Client: The target is a MarR family transcriptional regulator from Lactobacillaceae.

Target sequence: MKNSLGVAIKKANNALARDTAHFAKQLGLTEMQASTINYIADHENSQDVFQRDLEHEFNIRKATASSLVTAMVAKDLLIRVPATKDARYKRLLLTPKARPLAAQIEAFFITSEQRMQRLLASNFQPTYHGLQQLSQTFTDQPTSSPSKKGLKANDN

Starting minibinder: SREEIKQRLKAIAKKLMEQESEARMKLKKAKKAGDTEEAEKAKKLIKILYDKIVIVYDAIKAL

Predicted structure:
Amino acid sequence: MKNSLGVAIKKANNALARDTAHFAKQLGLTEMQASTINYIADHENSQDVFQRDLEHEFNIRKATASSLVTAMVAKDLLIRVPATKDARYKRLLLTPKARPLAAQIEAFFITSEQRMQRLLASNFQPTYHGLQQLSQTFTDQPTSSPSKKGLKANDN
Amino acid sequence: SREEIKQRLKAIAKKLMEQESEARMKLKKAKKAGDTEEAEKAKKLIKILYDKIVIVYDAIKAL
Repeated sequence: MKNSLGVAIKKANNALARDTAHFAKQLGLTEMQASTINYIADHENSQDVFQRDLEHEFNIRKATASSLVTAMVAKDLLIRVPATKDARYKRLLLTPKARPLAAQIEAFFITSEQRMQRLLASNFQPTYHGLQQLSQTFTDQPTSSPSKKGLKANDN
Repeated sequence: SREEIKQRLKAIAKKLMEQESEARMKLKKAKKAGDTEEAEKAKKLIKILYDKIVIVYDAIKAL
């Protein structure tokens, strides 16, 4: 195959991750630490944020998420405190040190999103919907899933 | 004693978390009603409560 969509998706993802990592380094953060601060800042007013929410959001293993959170606690970016509904569980809060970082990270992601939308122009909508379709389909119907009976017709 | 101070700080944190829960409810109600002024007041209160909770738990860890 001369062109591979799977390779193109991987290369685009890696390039965006490196762009975020370059920005995050200026703040003394890794890419994952910056993304975690952004996620918590976006959700903490509405609900408790737990380590498992990071596992699901970033599609990372429990051990990876645990190491990430532990490193961020050691850097005084996060603190583990009792959950509002059940004190036996620990939730994650941003510290005052992390709050100005969260603002800068939000501005970066807004700018990055605006830049991508301008770059893609009329291709933005078909690209976005195509990526959503691929993500959902490969999640629901993995190619090597022997238990799946019959294929559903694609009506999008 | 150190243990007495720690238990008093935990009680303060519990009270702050109760206030946080109330503020989240006010935020939810304000957003549902389209009341931007009340929503902003609730957001500011939640942020203050978070910073206080962090300070209290940092003090507990120092003991």

Consultant: Every structure and binding outcome here comes from computation, not experiment.

Client: What happens with E to D at position 20, V to N at position 54 and Y to L at position 57?

Consultant: The design ranks far worse and has no reliable pose. Originally, binder E20 forms a salt bridge with target R91, binder V54 sits against target I79, L93, T95 and P96, and binder Y57 covers target V81 and P82. Polar asparagine may suit that largely hydrophobic surface poorly, but the three effects are inseparable.

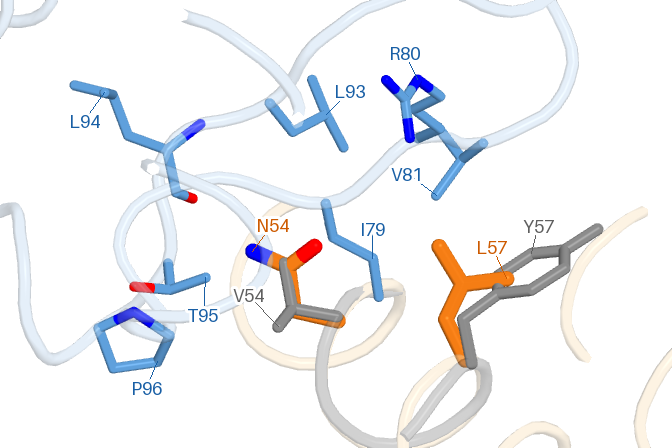
V to N at position 54 and Y to L at position 57, overlaid on the earlier pose near target I79, V81 and L93, with old side chains gray, new ones orange and target residues blue. Each close-up shows one of several predicted models, with close polar atoms joined by dashes; a bond that most other predictions lack is treated as absent in the text.

Client: What about R to S at position 24, V to D at position 54 and Y to W at position 57?

Consultant: This is predicted to bind far worse, with no dependable placement. Binder R24 normally pairs with target D48 and hydrogen-bonds to the target's E44 backbone. Serine lacks that reach and charge, while aspartate brings charge to a nonpolar patch.

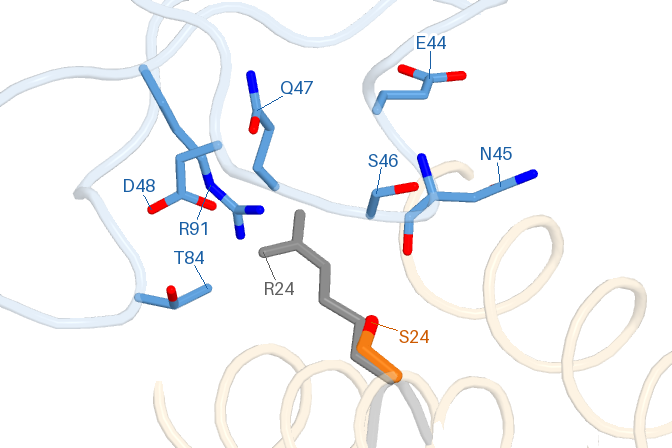
R to S at position 24, overlaid on the earlier pose near target E44 and D48.

Client: And R to Y at position 24, Y to L at position 50 and Y to L at position 57?

Consultant: The design ranks far worse, its position uncertain. Binder Y50 ordinarily lies against target E44 and L93. Losing both original tyrosines and the arginine's charge may remove too much support.

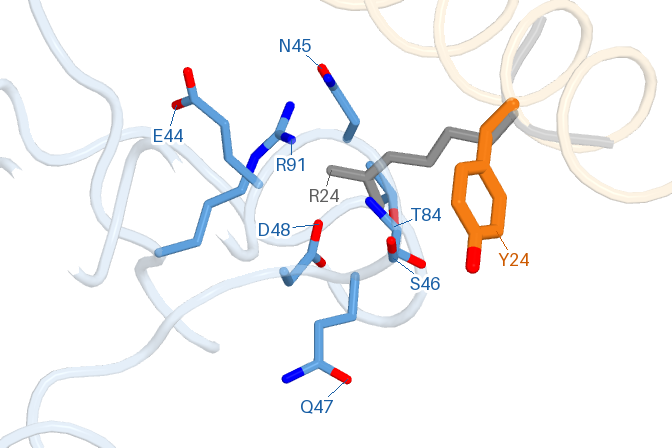
R to Y at position 24, overlaid on the earlier pose near target Q47 and D48.

Client: How does I to N at position 55 fare?

Consultant: It is expected to help, and becomes the baseline. Neither side chain steadily touches the target, so the effect may be indirect. Among other shifts, binder Y50 trades its hydrogen bond to the target's E44 backbone for bonds to the E44 side chain and L94 backbone.

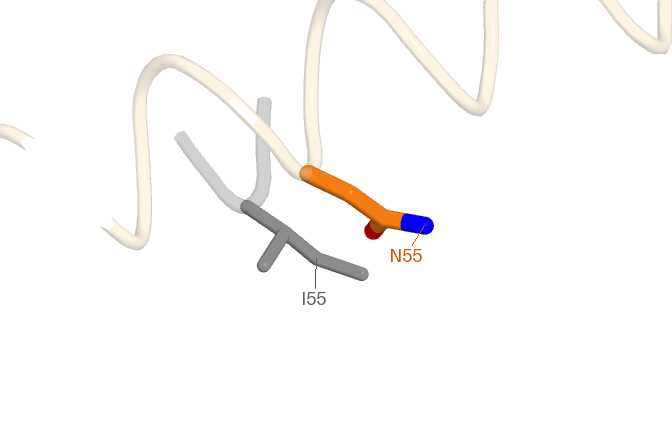
I to N at position 55, with no target residue close enough to draw.

Client: What about K to R at position 6, Y to I at position 50 and D to N at position 51?

Consultant: This ranks better, so all three join N55 in the baseline. Binder I50 keeps the packing against target E44 and L93 without tyrosine's hydrogen bonds, suggesting those are dispensable. Binder position 6 makes no steady contact, and position 51 only grazes target R99 before and after. No single replacement can take the credit.

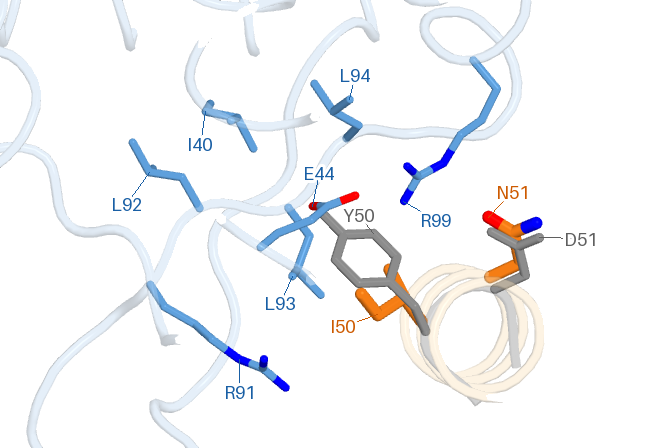
Y to I at position 50 and D to N at position 51, near target E44, L93 and R99.

Client: And M to L at position 17, N to P at position 51 and Y to H at position 57?

Consultant: A weaker binder is expected. Binder residue 17 moves from target V81 and P82 to T84, although binder H57 keeps tyrosine's contacts. Binder R24 loses its salt bridge to target D48, and proline may strain the second helix.

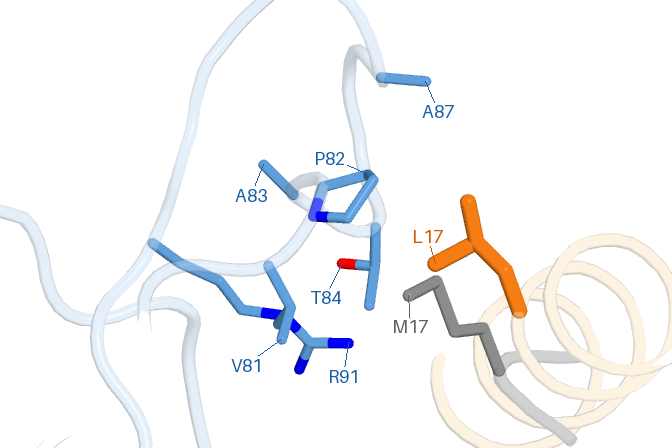
M to L at position 17, near target V81, P82 and T84.

Client: What comes of E to A at position 20, N to Y at position 51 and Y to A at position 57?

Consultant: Together they are expected to hurt badly, and no convincing pose emerges. Alanine can neither pair with target R91 nor cover target V81 and P82 as a ring does, which may explain it.

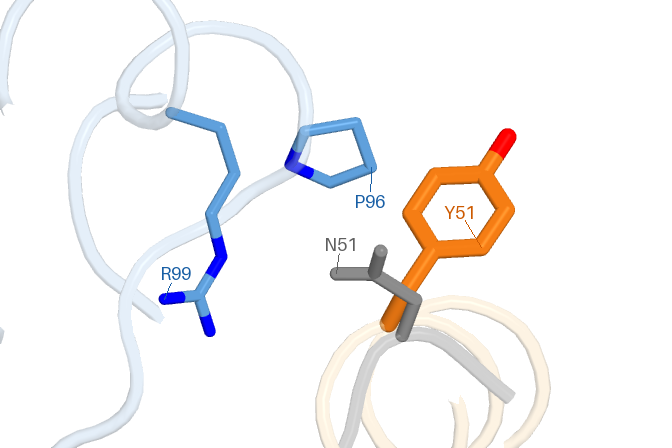
N to Y at position 51, overlaid on the earlier pose near target P96 and R99.

Client: How about I to F at position 53, N to L at position 55 and D to S at position 58?

Consultant: The design ranks worse. Binder F53 and L55 turn glancing contacts into packing, against target V81 and L93 and target P96 respectively, while binder S58 only brushes target P96. However, binder R24 loses its pairing with target D48, so the added bulk may shift the fit.

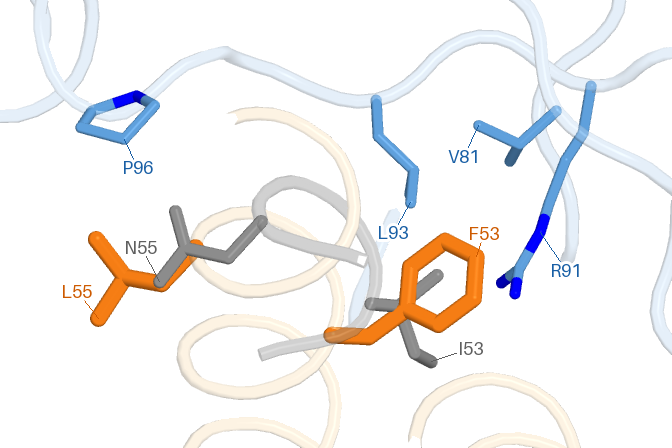
I to F at position 53 and N to L at position 55, near target V81, L93 and P96.

Client: And R to H at position 24, K to H at position 31 and D to Y at position 58?

Consultant: This is predicted to bind worse. Binder H24 still touches target N45 and S46, but loses the salt bridge to target D48 and the hydrogen bonds to the target's E44 and Q47 backbone. Binder H31 loses a faint contact with target S46. These losses may outweigh binder Y58's new packing and hydrogen bond to target D76.

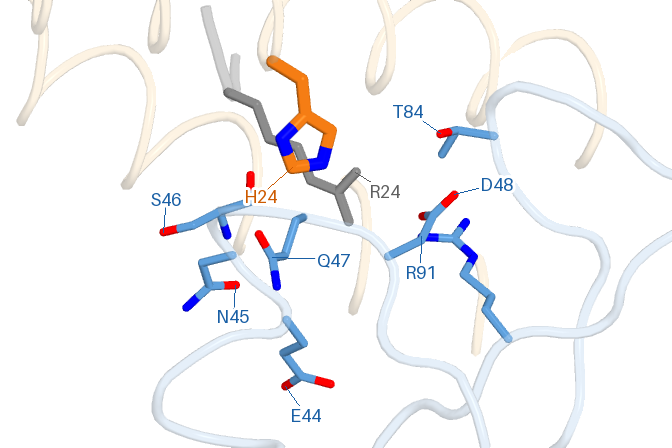
R to H at position 24, near target S46, Q47 and D48.

Client: What about E to R at position 20, L to P at position 27 and I to T at position 50?

Consultant: It ranks far worse, without a trustworthy pose. Arginine could repel target R91, proline could distort the first helix where it meets target N45, and threonine offers target L93 less hydrophobic surface.

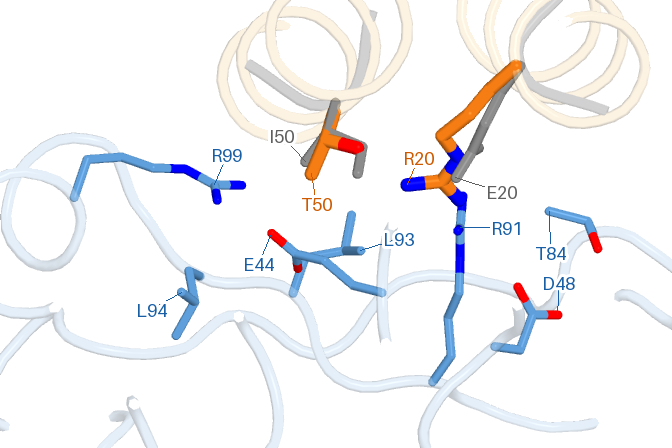
I to T at position 50 and E to R at position 20, overlaid on the earlier pose near target R91 and L93.

Client: What does Y to V at position 57 do?

Consultant: A much weaker binder is expected. Binder V57 touches target I79 instead of V81 and P82, and binder R24 loses its salt bridge to target D48. This lone replacement suggests the tyrosine helps seat the whole binder.

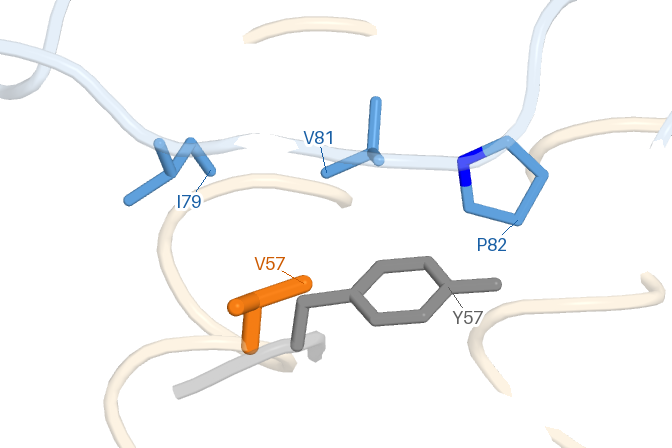
Y to V at position 57, near target I79, V81 and P82.

Client: And I to E at position 53?

Consultant: That ranks far worse. Binder I53 only skims target R91 and L93, whereas E53 gains a salt bridge with R91. The contacts don't explain the drop, though partly burying a charge could be costly.

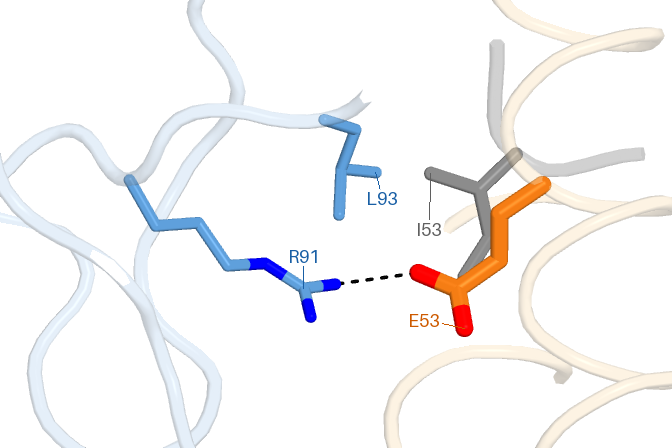
I to E at position 53, near target R91 and L93.

Client: How does D to K at position 58 fare?

Consultant: It is predicted to bind better, and K58 enters the baseline. Binder D58 only grazes target I79, while lysine forms a salt bridge with target D76. A long, positive side chain appears to suit this acidic loop residue.

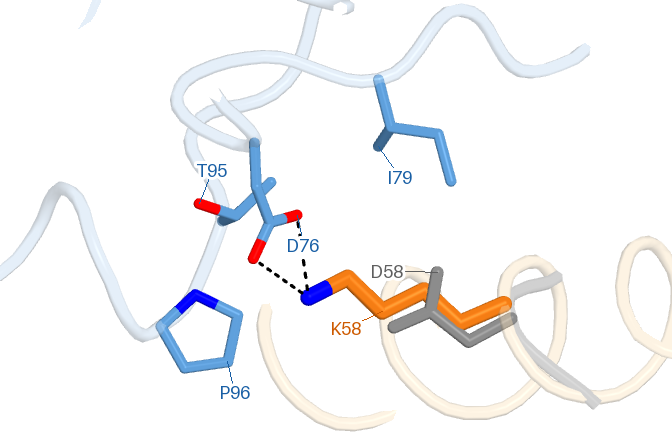
D to K at position 58, near target D76 and I79.

Client: What about M to F at position 17, L to E at position 27 and Y to P at position 57?

Consultant: The combination is expected to hurt greatly. Binder F17 adds target V81 to its contact with P82, but binder E27 loses target N45, and binder P57 abandons target V81 and P82. Proline may also disrupt the helix.

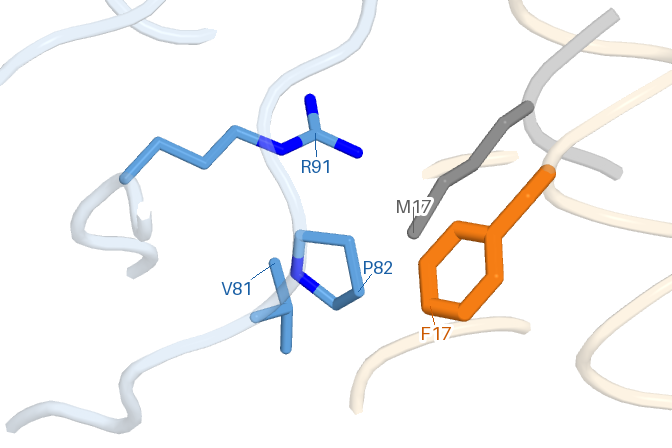
M to F at position 17, near target V81 and P82.

Client: And K to Y at position 61?

Consultant: It ranks about the same, so the baseline keeps K61. Lysine hardly reaches target I79; tyrosine rests against it and hydrogen-bonds to the target's R80 backbone. These extra contacts bring no clear predicted benefit.

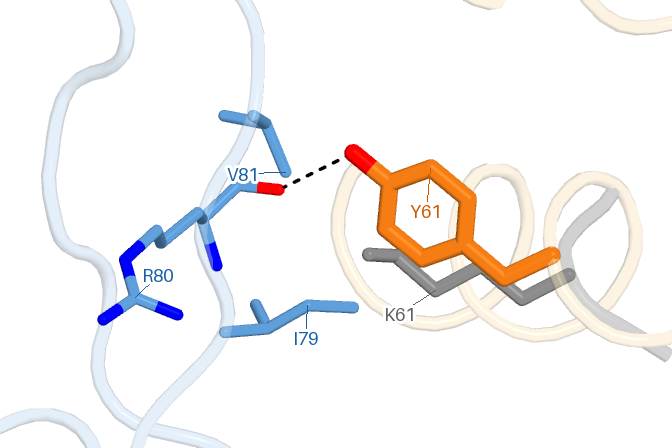
K to Y at position 61, near target I79 and R80.

Client: What happens with E to Q at position 20, V to Q at position 54 and Y to R at position 57?

Consultant: This ranks far worse, with no credible placement. Binder Q20 lacks the charge to pair with target R91, and the other replacements bring polar groups to the target's hydrophobic strand surface. Any could contribute.

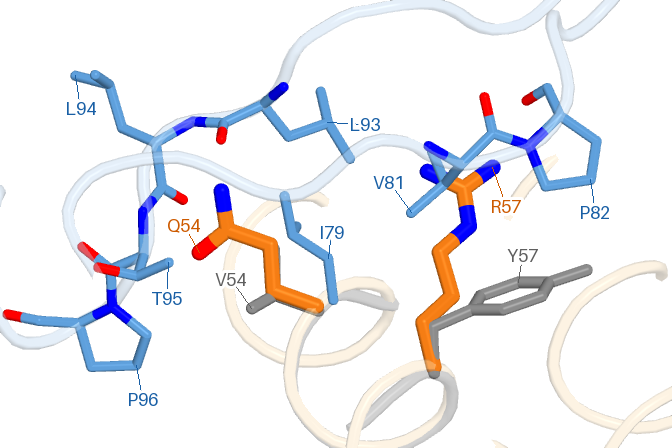
V to Q at position 54 and Y to R at position 57, overlaid on the earlier pose near target V81 and L93.

Client: Which design is best overall?

Consultant: The baseline carrying R6, I50, N51, N55 and K58. It ranks far better than the start, with a confidently predicted interface.

Final sequence: SREEIRQRLKAIAKKLMEQESEARMKLKKAKKAGDTEEAEKAKKLIKILINKIVNVYKAIKAL

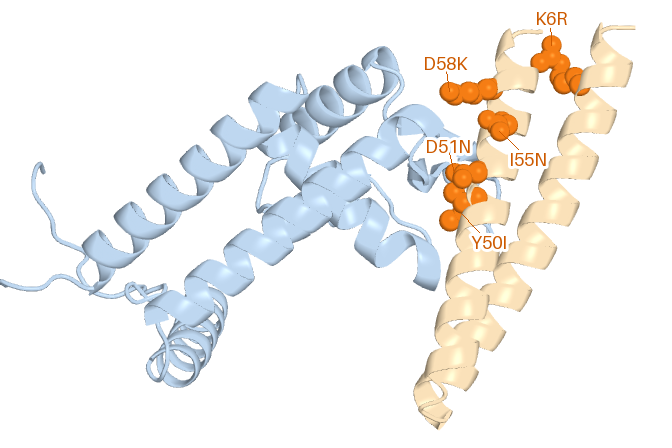
The final complex, with the target pale blue, the binder pale orange and changed side chains as orange spheres.

Client: What does this target want from a binder?

Consultant: The predictions favor a hydrophobic center on the second helix: binder Y57 over target V81 and P82, binder V54 against target I79, L93, T95 and P96, and binder I50 against target E44 and L93. Around it, they favor complementary charges, with binder E20, R24 and K58 meeting target R91, D48 and D76 respectively. Binder M17 and L27 add packing, N51 hydrogen-bonds to target R99, and position 55 prefers asparagine to isoleucine.

Single replacements argue against valine at binder position 57 and glutamate at 53. Helix prolines, polar residues at 54, and losing E20 or R24 also look unfavorable, though these appear only in combinations. Extra contacts alone do not ensure better predicted binding.